# A nanobody against a DUF5615 family PIN-like protein

The target was a DUF5615 family PIN-like protein from Bacteroidota.

Target sequence: MKLLLDESLPVKLKHRFIEKGYETFTTRDMKWLGTKNGDLLSLMLQSNFTTFITIDNNVAFQQNFNNYPMRVIVLVAHDNTYETIMQFFETIIKKLSETFTGVQVVMHPDY

Starting nanobody, numbered sequentially along the chain: EVQLVESGGGLVQAGGSLRLSCVASGIIVSLHPLAWYRQPPGNERDWVATIWRDGTWYADSVKGRFTVSRDNAKNTLYLQMNSLEPEDTATYYCWDNTVLIWGQGTLVTVSS

Predicted starting complex, target first:
Amino acid sequence: MKLLLDESLPVKLKHRFIEKGYETFTTRDMKWLGTKNGDLLSLMLQSNFTTFITIDNNVAFQQNFNNYPMRVIVLVAHDNTYETIMQFFETIIKKLSETFTGVQVVMHPDY
Amino acid sequence: EVQLVESGGGLVQAGGSLRLSCVASGIIVSLHPLAWYRQPPGNERDWVATIWRDGTWYADSVKGRFTVSRDNAKNTLYLQMNSLEPEDTATYYCWDNTVLIWGQGTLVTVSS
Repeated sequence: MKLLLDESLPVKLKHRFIEKGYETFTTRDMKWLGTKNGDLLSLMLQSNFTTFITIDNNVAFQQNFNNYPMRVIVLVAHDNTYETIMQFFETIIKKLSETFTGVQVVMHPDY
Repeated sequence: EVQLVESGGGLVQAGGSLRLSCVASGIIVSLHPLAWYRQPPGNERDWVATIWRDGTWYADSVKGRFTVSRDNAKNTLYLQMNSLEPEDTATYYCWDNTVLIWGQGTLVTVSS
């Protein structure tokens, strides 16, 4: 399983996923910043990515990814700081280990 | 228990054709994004083709030569490989992106 992190997520988060045994890259690591969703899907497939993690919860964005053969986790929290995301990091890890298709939301417990 | 069982690999001459099958149990193939990957000797496993809903996607190296499909009545994923080249030599794996399971693989050898 190979994870792609949206560039809006803290870069320290990449290292936490790597420590859990997930091969993890950011859209910045891959030099795919500004890539449109259709082109991003093709790049992800060609690079063997199976899962995309983002904090963008725009409805149109989520609907676009539901039609793709990709596991997408949308994080919902008060902000995208490392400290806030780490408060529910184990919930994100649990979701990664579960079976699902399309877009899944992982919500900070206080949200 | 989910299982994916590939078959149809073998030795084929360059320019030839081969059809791989992946028989699934414990899932319904029309309800999961399914893919073919291949691992050339001494190399990492690379994506080949994906099928989901009405869409199919292909690696640039196989576009126009390979076709992924499924037969829902047989719960089976297929890979039709035409115009085979020696570079297509690999172990081919079926992958389910929902349950994150590989098949055992089937070896394809393309001789010149």

All structures and binding outcomes described here were computed, not measured.

## The binder at target residues Pro69 and Thr101

The first variant put leucine in place of both Trp52 in CDR2 and Thr98 in CDR3, and ranked far lower than the starting design. Trp52 had rested against the target's Tyr68, Pro69 and Thr101, while Thr98 had touched Phe100 and hydrogen-bonded to Thr101. Leucine offers neither a broad ring nor a hydroxyl, so either loss may have mattered, but the variant could not be placed reliably on the target.

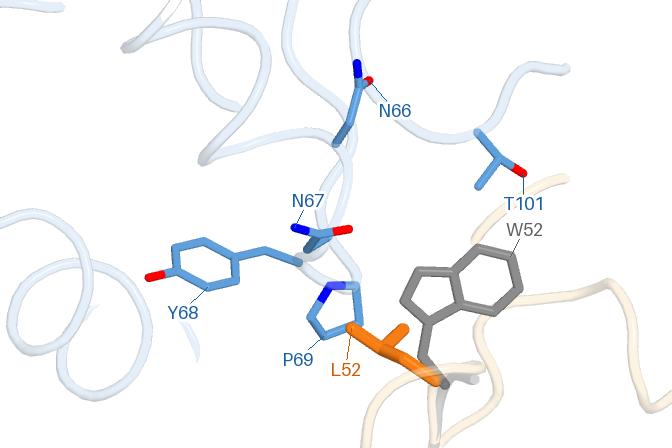
Leucine in place of Trp52, laid onto the earlier pose near Tyr68, Pro69 and Thr101, with the old side chain gray, the new one orange and target residues blue. These views use one predicted model apiece and draw its polar contacts as dashes; the discussion ignores those that don't recur across predictions.

With arginine in place of both Trp52 and CDR3's Leu100, predicted affinity decreased sharply. Leu100 had lain against the target's Met1 and Arg71. Again no dependable binding geometry emerged. Both mutations brought positive charge to sites of nonpolar contact, and Arg100 might also have been repelled by the target's Arg71.

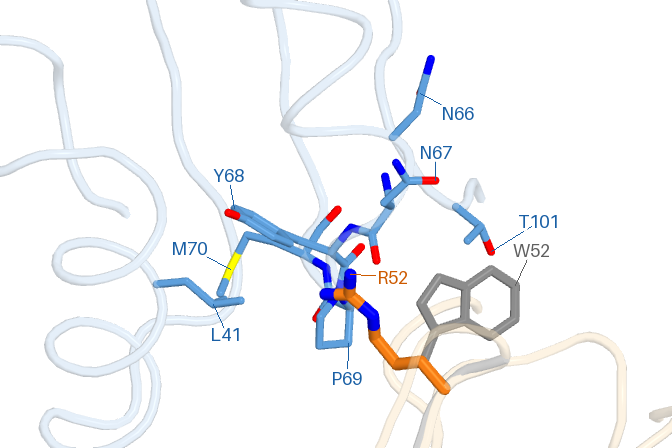
Arginine in place of Trp52, laid onto the earlier pose near target residues Tyr68, Pro69 and Thr101.

## The margins of CDR1 and CDR2

Asparagine in place of Gly55 and proline in place of Ala59, both in CDR2, were together predicted to improve binding, and this variant became the running best. The contacts did not explain the gain. Position 55 made no lasting contact before or after, Pro59 gave up alanine's faint touch on the target's Gln46, and the backbone of the binder's Trp47 lost its hydrogen bond to the target's Asn48.

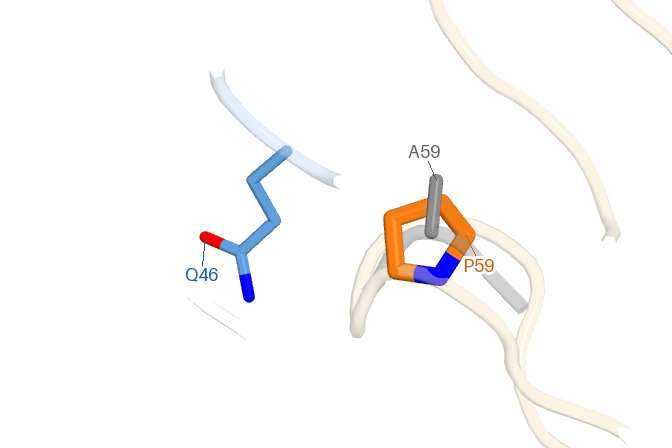
Proline in place of Ala59, with target residue Gln46.

Phenylalanine in place of Leu31 in CDR1, with glutamate in place of Asp54 in CDR2, ranked higher still, and both were carried forward. Phe31 only grazed the target's Thr101, as leucine had, and position 54 remained without a persistent partner. The benefit may have been indirect: the framework's Tyr37 gained a hydrogen bond to the target's Asn48, and Leu100 picked up contact with the target's Met1 and Thr50.

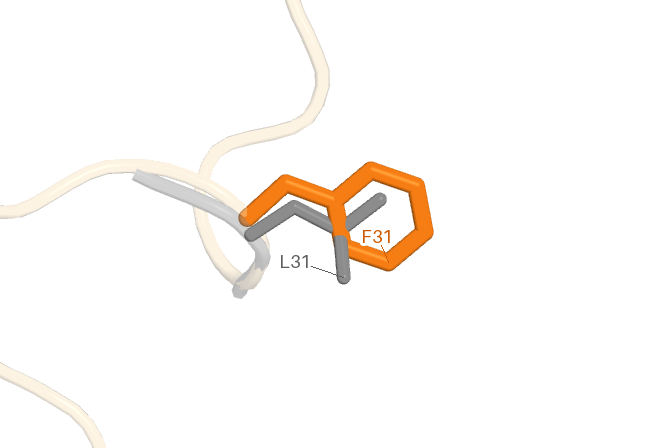
Phenylalanine in place of Leu31, with no target residue near enough to be drawn.

## The target's Asn66 to Pro69 loop and Thr99 to Thr101 loop

The modelled interaction became much weaker than that of the running best with serine in place of Phe31 and arginine in place of Thr98. Ser31 lost an already marginal contact with the target's Thr101. Arg98 still lay against the target's Phe100 and Thr101, but without threonine's hydrogen bond to the latter. A short side chain may position that bond better than a long, flexible one, although the two mutations were not separated.

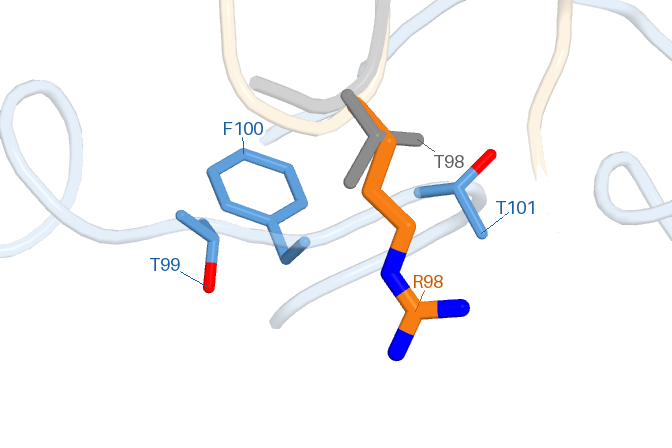
Arginine in place of Thr98, beside target residues Thr99, Phe100 and Thr101.

A variant with threonine in place of Arg53 and aspartate in place of Trp57, both in CDR2, was predicted to be severely damaging. Arg53 had hydrogen-bonded to the target's Asn67 and the backbone of Asn66, and Trp57 had covered the target's Leu41, Leu45 and Pro69. The variant's pose was uncertain, but threonine plausibly lacked arginine's reach, and a carboxylate is costly to bury against hydrophobic residues.

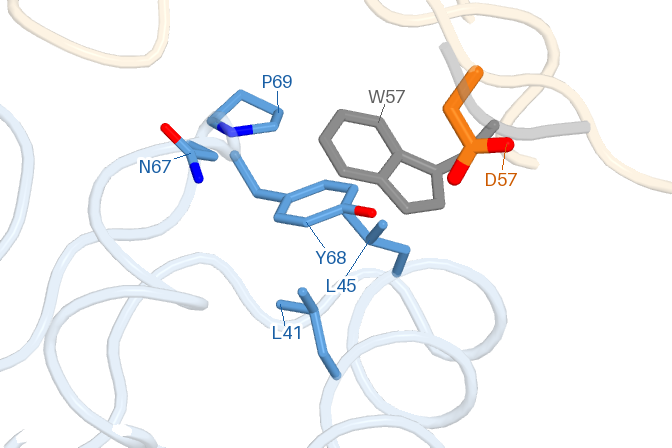
Aspartate in place of Trp57, near target residues Leu41, Leu45 and Pro69.

## The target's Leu45, Pro69 and Met70

Phenylalanine in place of Asn97 in CDR3 increased predicted affinity and gave a new running best. Asparagine had touched the target's Thr50 and hydrogen-bonded to its backbone. The phenyl ring instead settled against the target's Leu45, Pro69 and Met70. As this was the only mutation, burying that nonpolar patch appeared to outweigh both the lost bond and a contact lost between the binder's Trp52 and the target's Asn67.

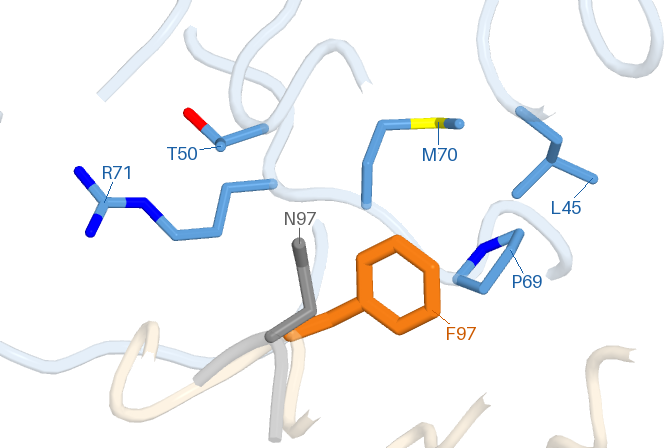
Phenylalanine in place of Asn97, among target residues Leu45, Thr50, Pro69 and Met70.

Asparagine in place of the binder's Thr50 in CDR2, combined with tyrosine in place of Phe97, ranked far lower. Asn50 kept threonine's contact with the target's Pro69, bonded to its backbone and also reached Leu45. Tyr97, however, left the target's Leu45 and Pro69, lying against Thr50 and Met70. The binder's Tyr37 also lost its hydrogen bonds to the target, although others formed elsewhere. Added polarity may have suited this patch poorly, whether it came from one mutation or both.

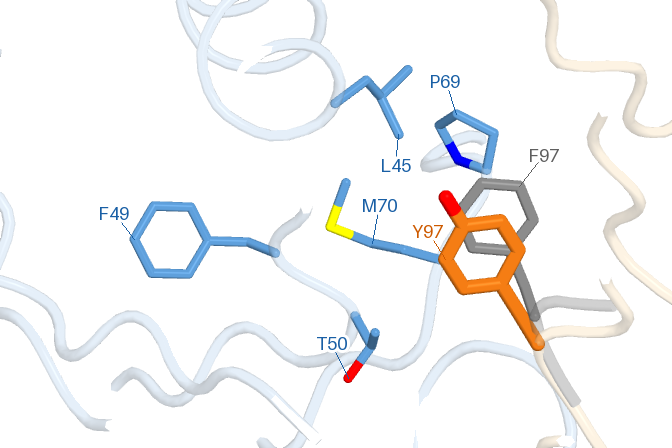
Tyrosine in place of Phe97, near target residues Leu45, Thr50, Pro69 and Met70.

Lysine in place of Arg53 and asparagine in place of Phe97 were predicted to impair binding greatly. Lys53 preserved the bond to the backbone of the target's Asn66 and added one to Asn67. Asn97 returned to the target's Thr50, abandoning Leu45, Pro69 and Met70, and the binder's Tyr37 lost its bond to the target's Asn48. Given the earlier gain from phenylalanine alone, removing the ring probably accounted for part of the decline.

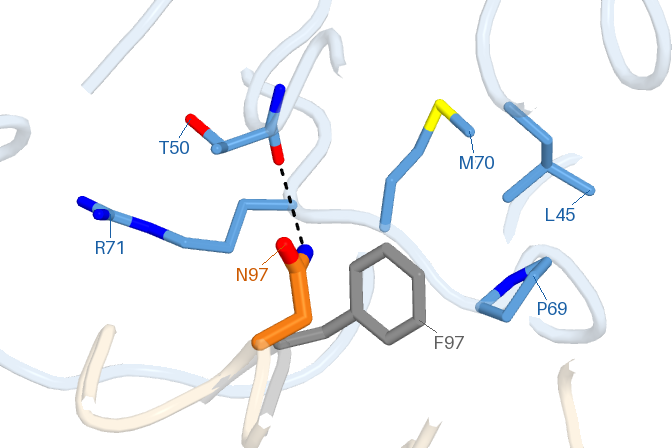
Asparagine in place of Phe97, with target residues Leu45, Thr50, Pro69 and Met70.

## The target's Met1 and Arg71, and the surface around Pro69

Predicted affinity decreased with valine in place of the binder's Thr50 and aspartate in place of Leu100. Val50 stayed on the target's Pro69 and extended to Leu45. Asp100 kept leucine's contacts with the target's Met1 and Thr50 and bonded to the Met1 backbone, but lost Arg71, forming no salt bridge despite the opposite charges. The new bond may not have repaid the cost of stripping water from a carboxylate. The binder's Pro33, Tyr37 and Thr98 also lost contacts.

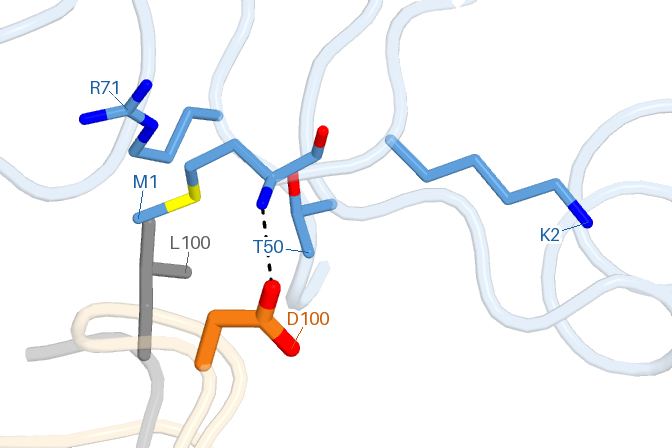
Aspartate in place of Leu100, near target residues Met1, Thr50 and Arg71.

Leucine in place of Pro33 in CDR1, together with lysine in place of Arg53, ranked far below the running best. Pro33 had sat against the target's Pro69 and Thr101, and Arg53 had bonded to the Asn66 backbone. No trustworthy pose was obtained. Since lysine had maintained that bond in an earlier variant, suspicion fell more on the loss of the compact, rigid proline.

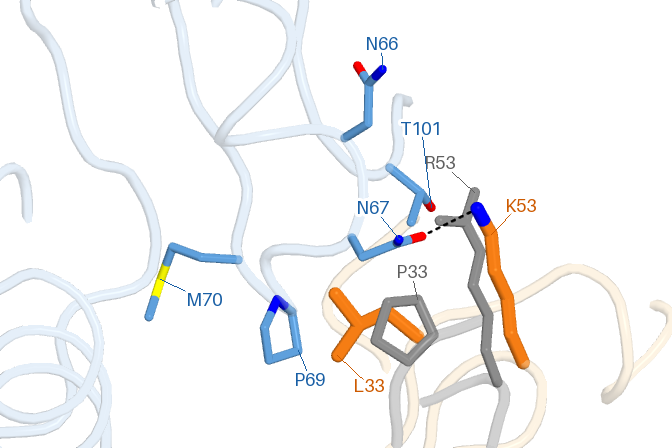
Leucine in place of Pro33 and lysine in place of Arg53, near target residues Asn66, Asn67, Pro69 and Thr101.

Isoleucine in place of Pro33 and glutamate in place of Leu100 made the modelled interaction much weaker. Ile33 retained proline's partners on the target, Pro69 and Thr101. Glu100 hydrogen-bonded to the target's Thr50 and the Met1 backbone but, like aspartate, lost Arg71. The binder's Arg53 let go of the target's Asn66, and Thr98 of Phe100. New bonds, including some from the framework to the target's Gln46, apparently did not compensate.

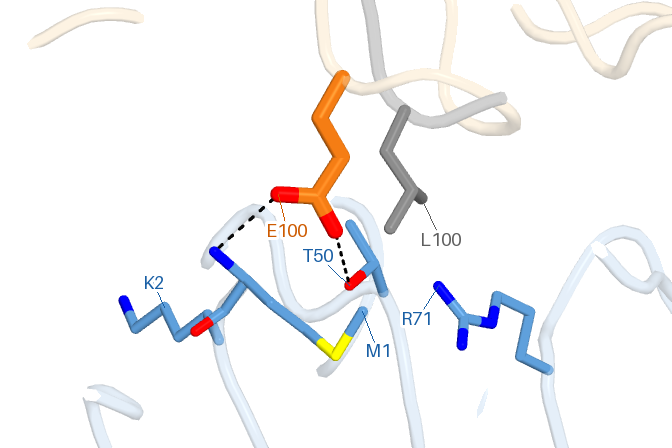
Glutamate in place of Leu100, near target residues Met1, Thr50 and Arg71.

On its own, arginine in place of Pro33 was predicted to be highly damaging. Proline's fit against the target's Pro69 and Thr101 gave way to a complex that could not be modelled with confidence. Together with the leucine and isoleucine variants, this suggested that the site had little room for a larger side chain, or that CDR1 depended on proline's backbone constraint.

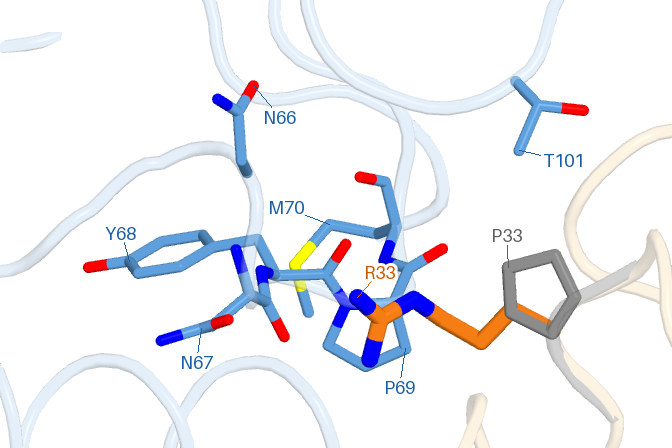
Arginine in place of Pro33, laid onto the earlier pose near target residues Pro69, Met70 and Thr101.

Tryptophan in place of Leu100, also a single mutation, decreased predicted affinity steeply. The indole touched the target's Met1 and Arg71 but not Thr50. Nearby, the binder's Trp95 also lost the target's Thr50, and Thr98 no longer nestled against Phe100 and Thr101, although CDR2 gained bonds to Asn66 and Asn67. Hydrophobicity alone seemed insufficient, perhaps because the bulky ring displaced neighboring parts of CDR3.

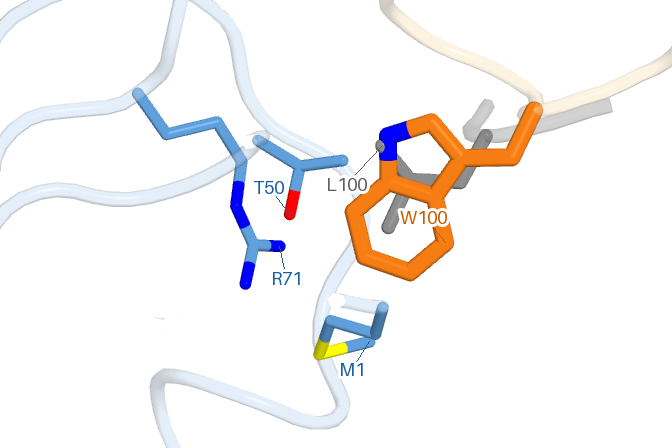
Tryptophan in place of Leu100, beside target residues Met1, Thr50 and Arg71.

## Aromatic positions facing the target's Pro69

Tyrosine in place of Trp52 was predicted to be tolerated, ranking about level with the running best, which was retained. Tyrosine kept tryptophan's contacts with the target's Pro69 and Thr101 and added Asn67 and Tyr68, to no evident advantage. Flat aromatic faces stack well on proline, which may explain why this variant held its place where those carrying leucine or arginine here had not.

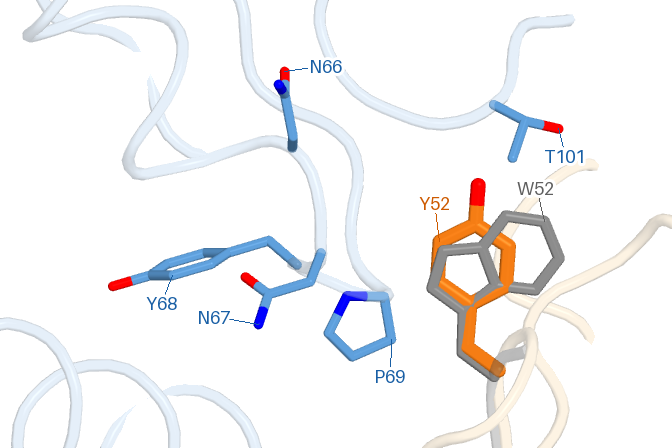
Tyrosine in place of Trp52, near target residues Asn67, Tyr68, Pro69 and Thr101.

With leucine in place of Phe97 and arginine in place of Thr98, the design ranked far lower. Leu97 reached only the target's Pro69, losing Leu45 and Met70. Arg98 shifted to the target's Thr99, giving up Phe100, Thr101 and the hydrogen bond, while the binder's Trp95 lost the target's Thr50. Both adjacent CDR3 positions thus covered less of their sites, and either could have driven the loss.

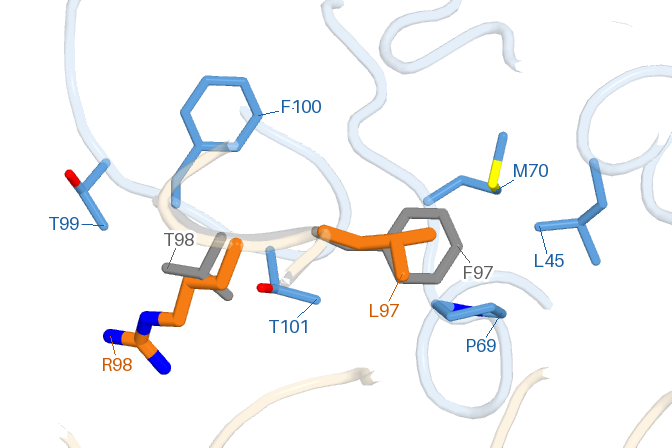
Leucine in place of Phe97 and arginine in place of Thr98, near target residues Leu45, Pro69, Met70, Thr99, Phe100 and Thr101.

## The interface as a whole

The best design overall carried phenylalanine in place of Leu31 and Asn97, glutamate in place of Asp54, asparagine in place of Gly55 and proline in place of Ala59. It ranked far higher than the starting nanobody, and its interface was modelled with confidence.

Final sequence: EVQLVESGGGLVQAGGSLRLSCVASGIIVSFHPLAWYRQPPGNERDWVATIWRENTWYPDSVKGRFTVSRDNAKNTLYLQMNSLEPEDTATYYCWDFTVLIWGQGTLVTVSS

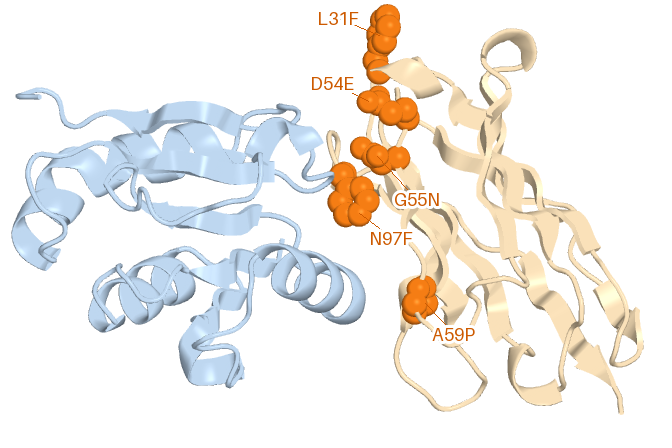
The final complex, with the target pale blue, the binder pale orange and side chains that differ from the start as orange spheres.

The predictions favored a binder that enclosed the target's Pro69 with rings: proline at 33, tryptophan or tyrosine at 52, tryptophan at 57 and phenylalanine at 97, the last also covering the target's Leu45 and Met70. At 100 they favored a medium-sized aliphatic residue, leucine, against the target's Met1, Thr50 and Arg71.

Around this core, the preferred design kept Thr50 against the target's Pro69, Thr98 bonded to the target's Thr101, and Arg53 bonded to the backbone of the target's Asn66. These, like Trp57, were changed only in pairs, so their individual importance was less certain. The framework's Tyr37, Trp47 and Trp102, never varied, met the target's Leu45, Gln46 and Asn48.

The predictions argued against replacing Pro33 with larger residues, placing charge or great bulk at 100, and introducing charge at 52, 57 or 98. Above all, they disfavored trading well-fitted nonpolar contact for extra hydrogen bonds.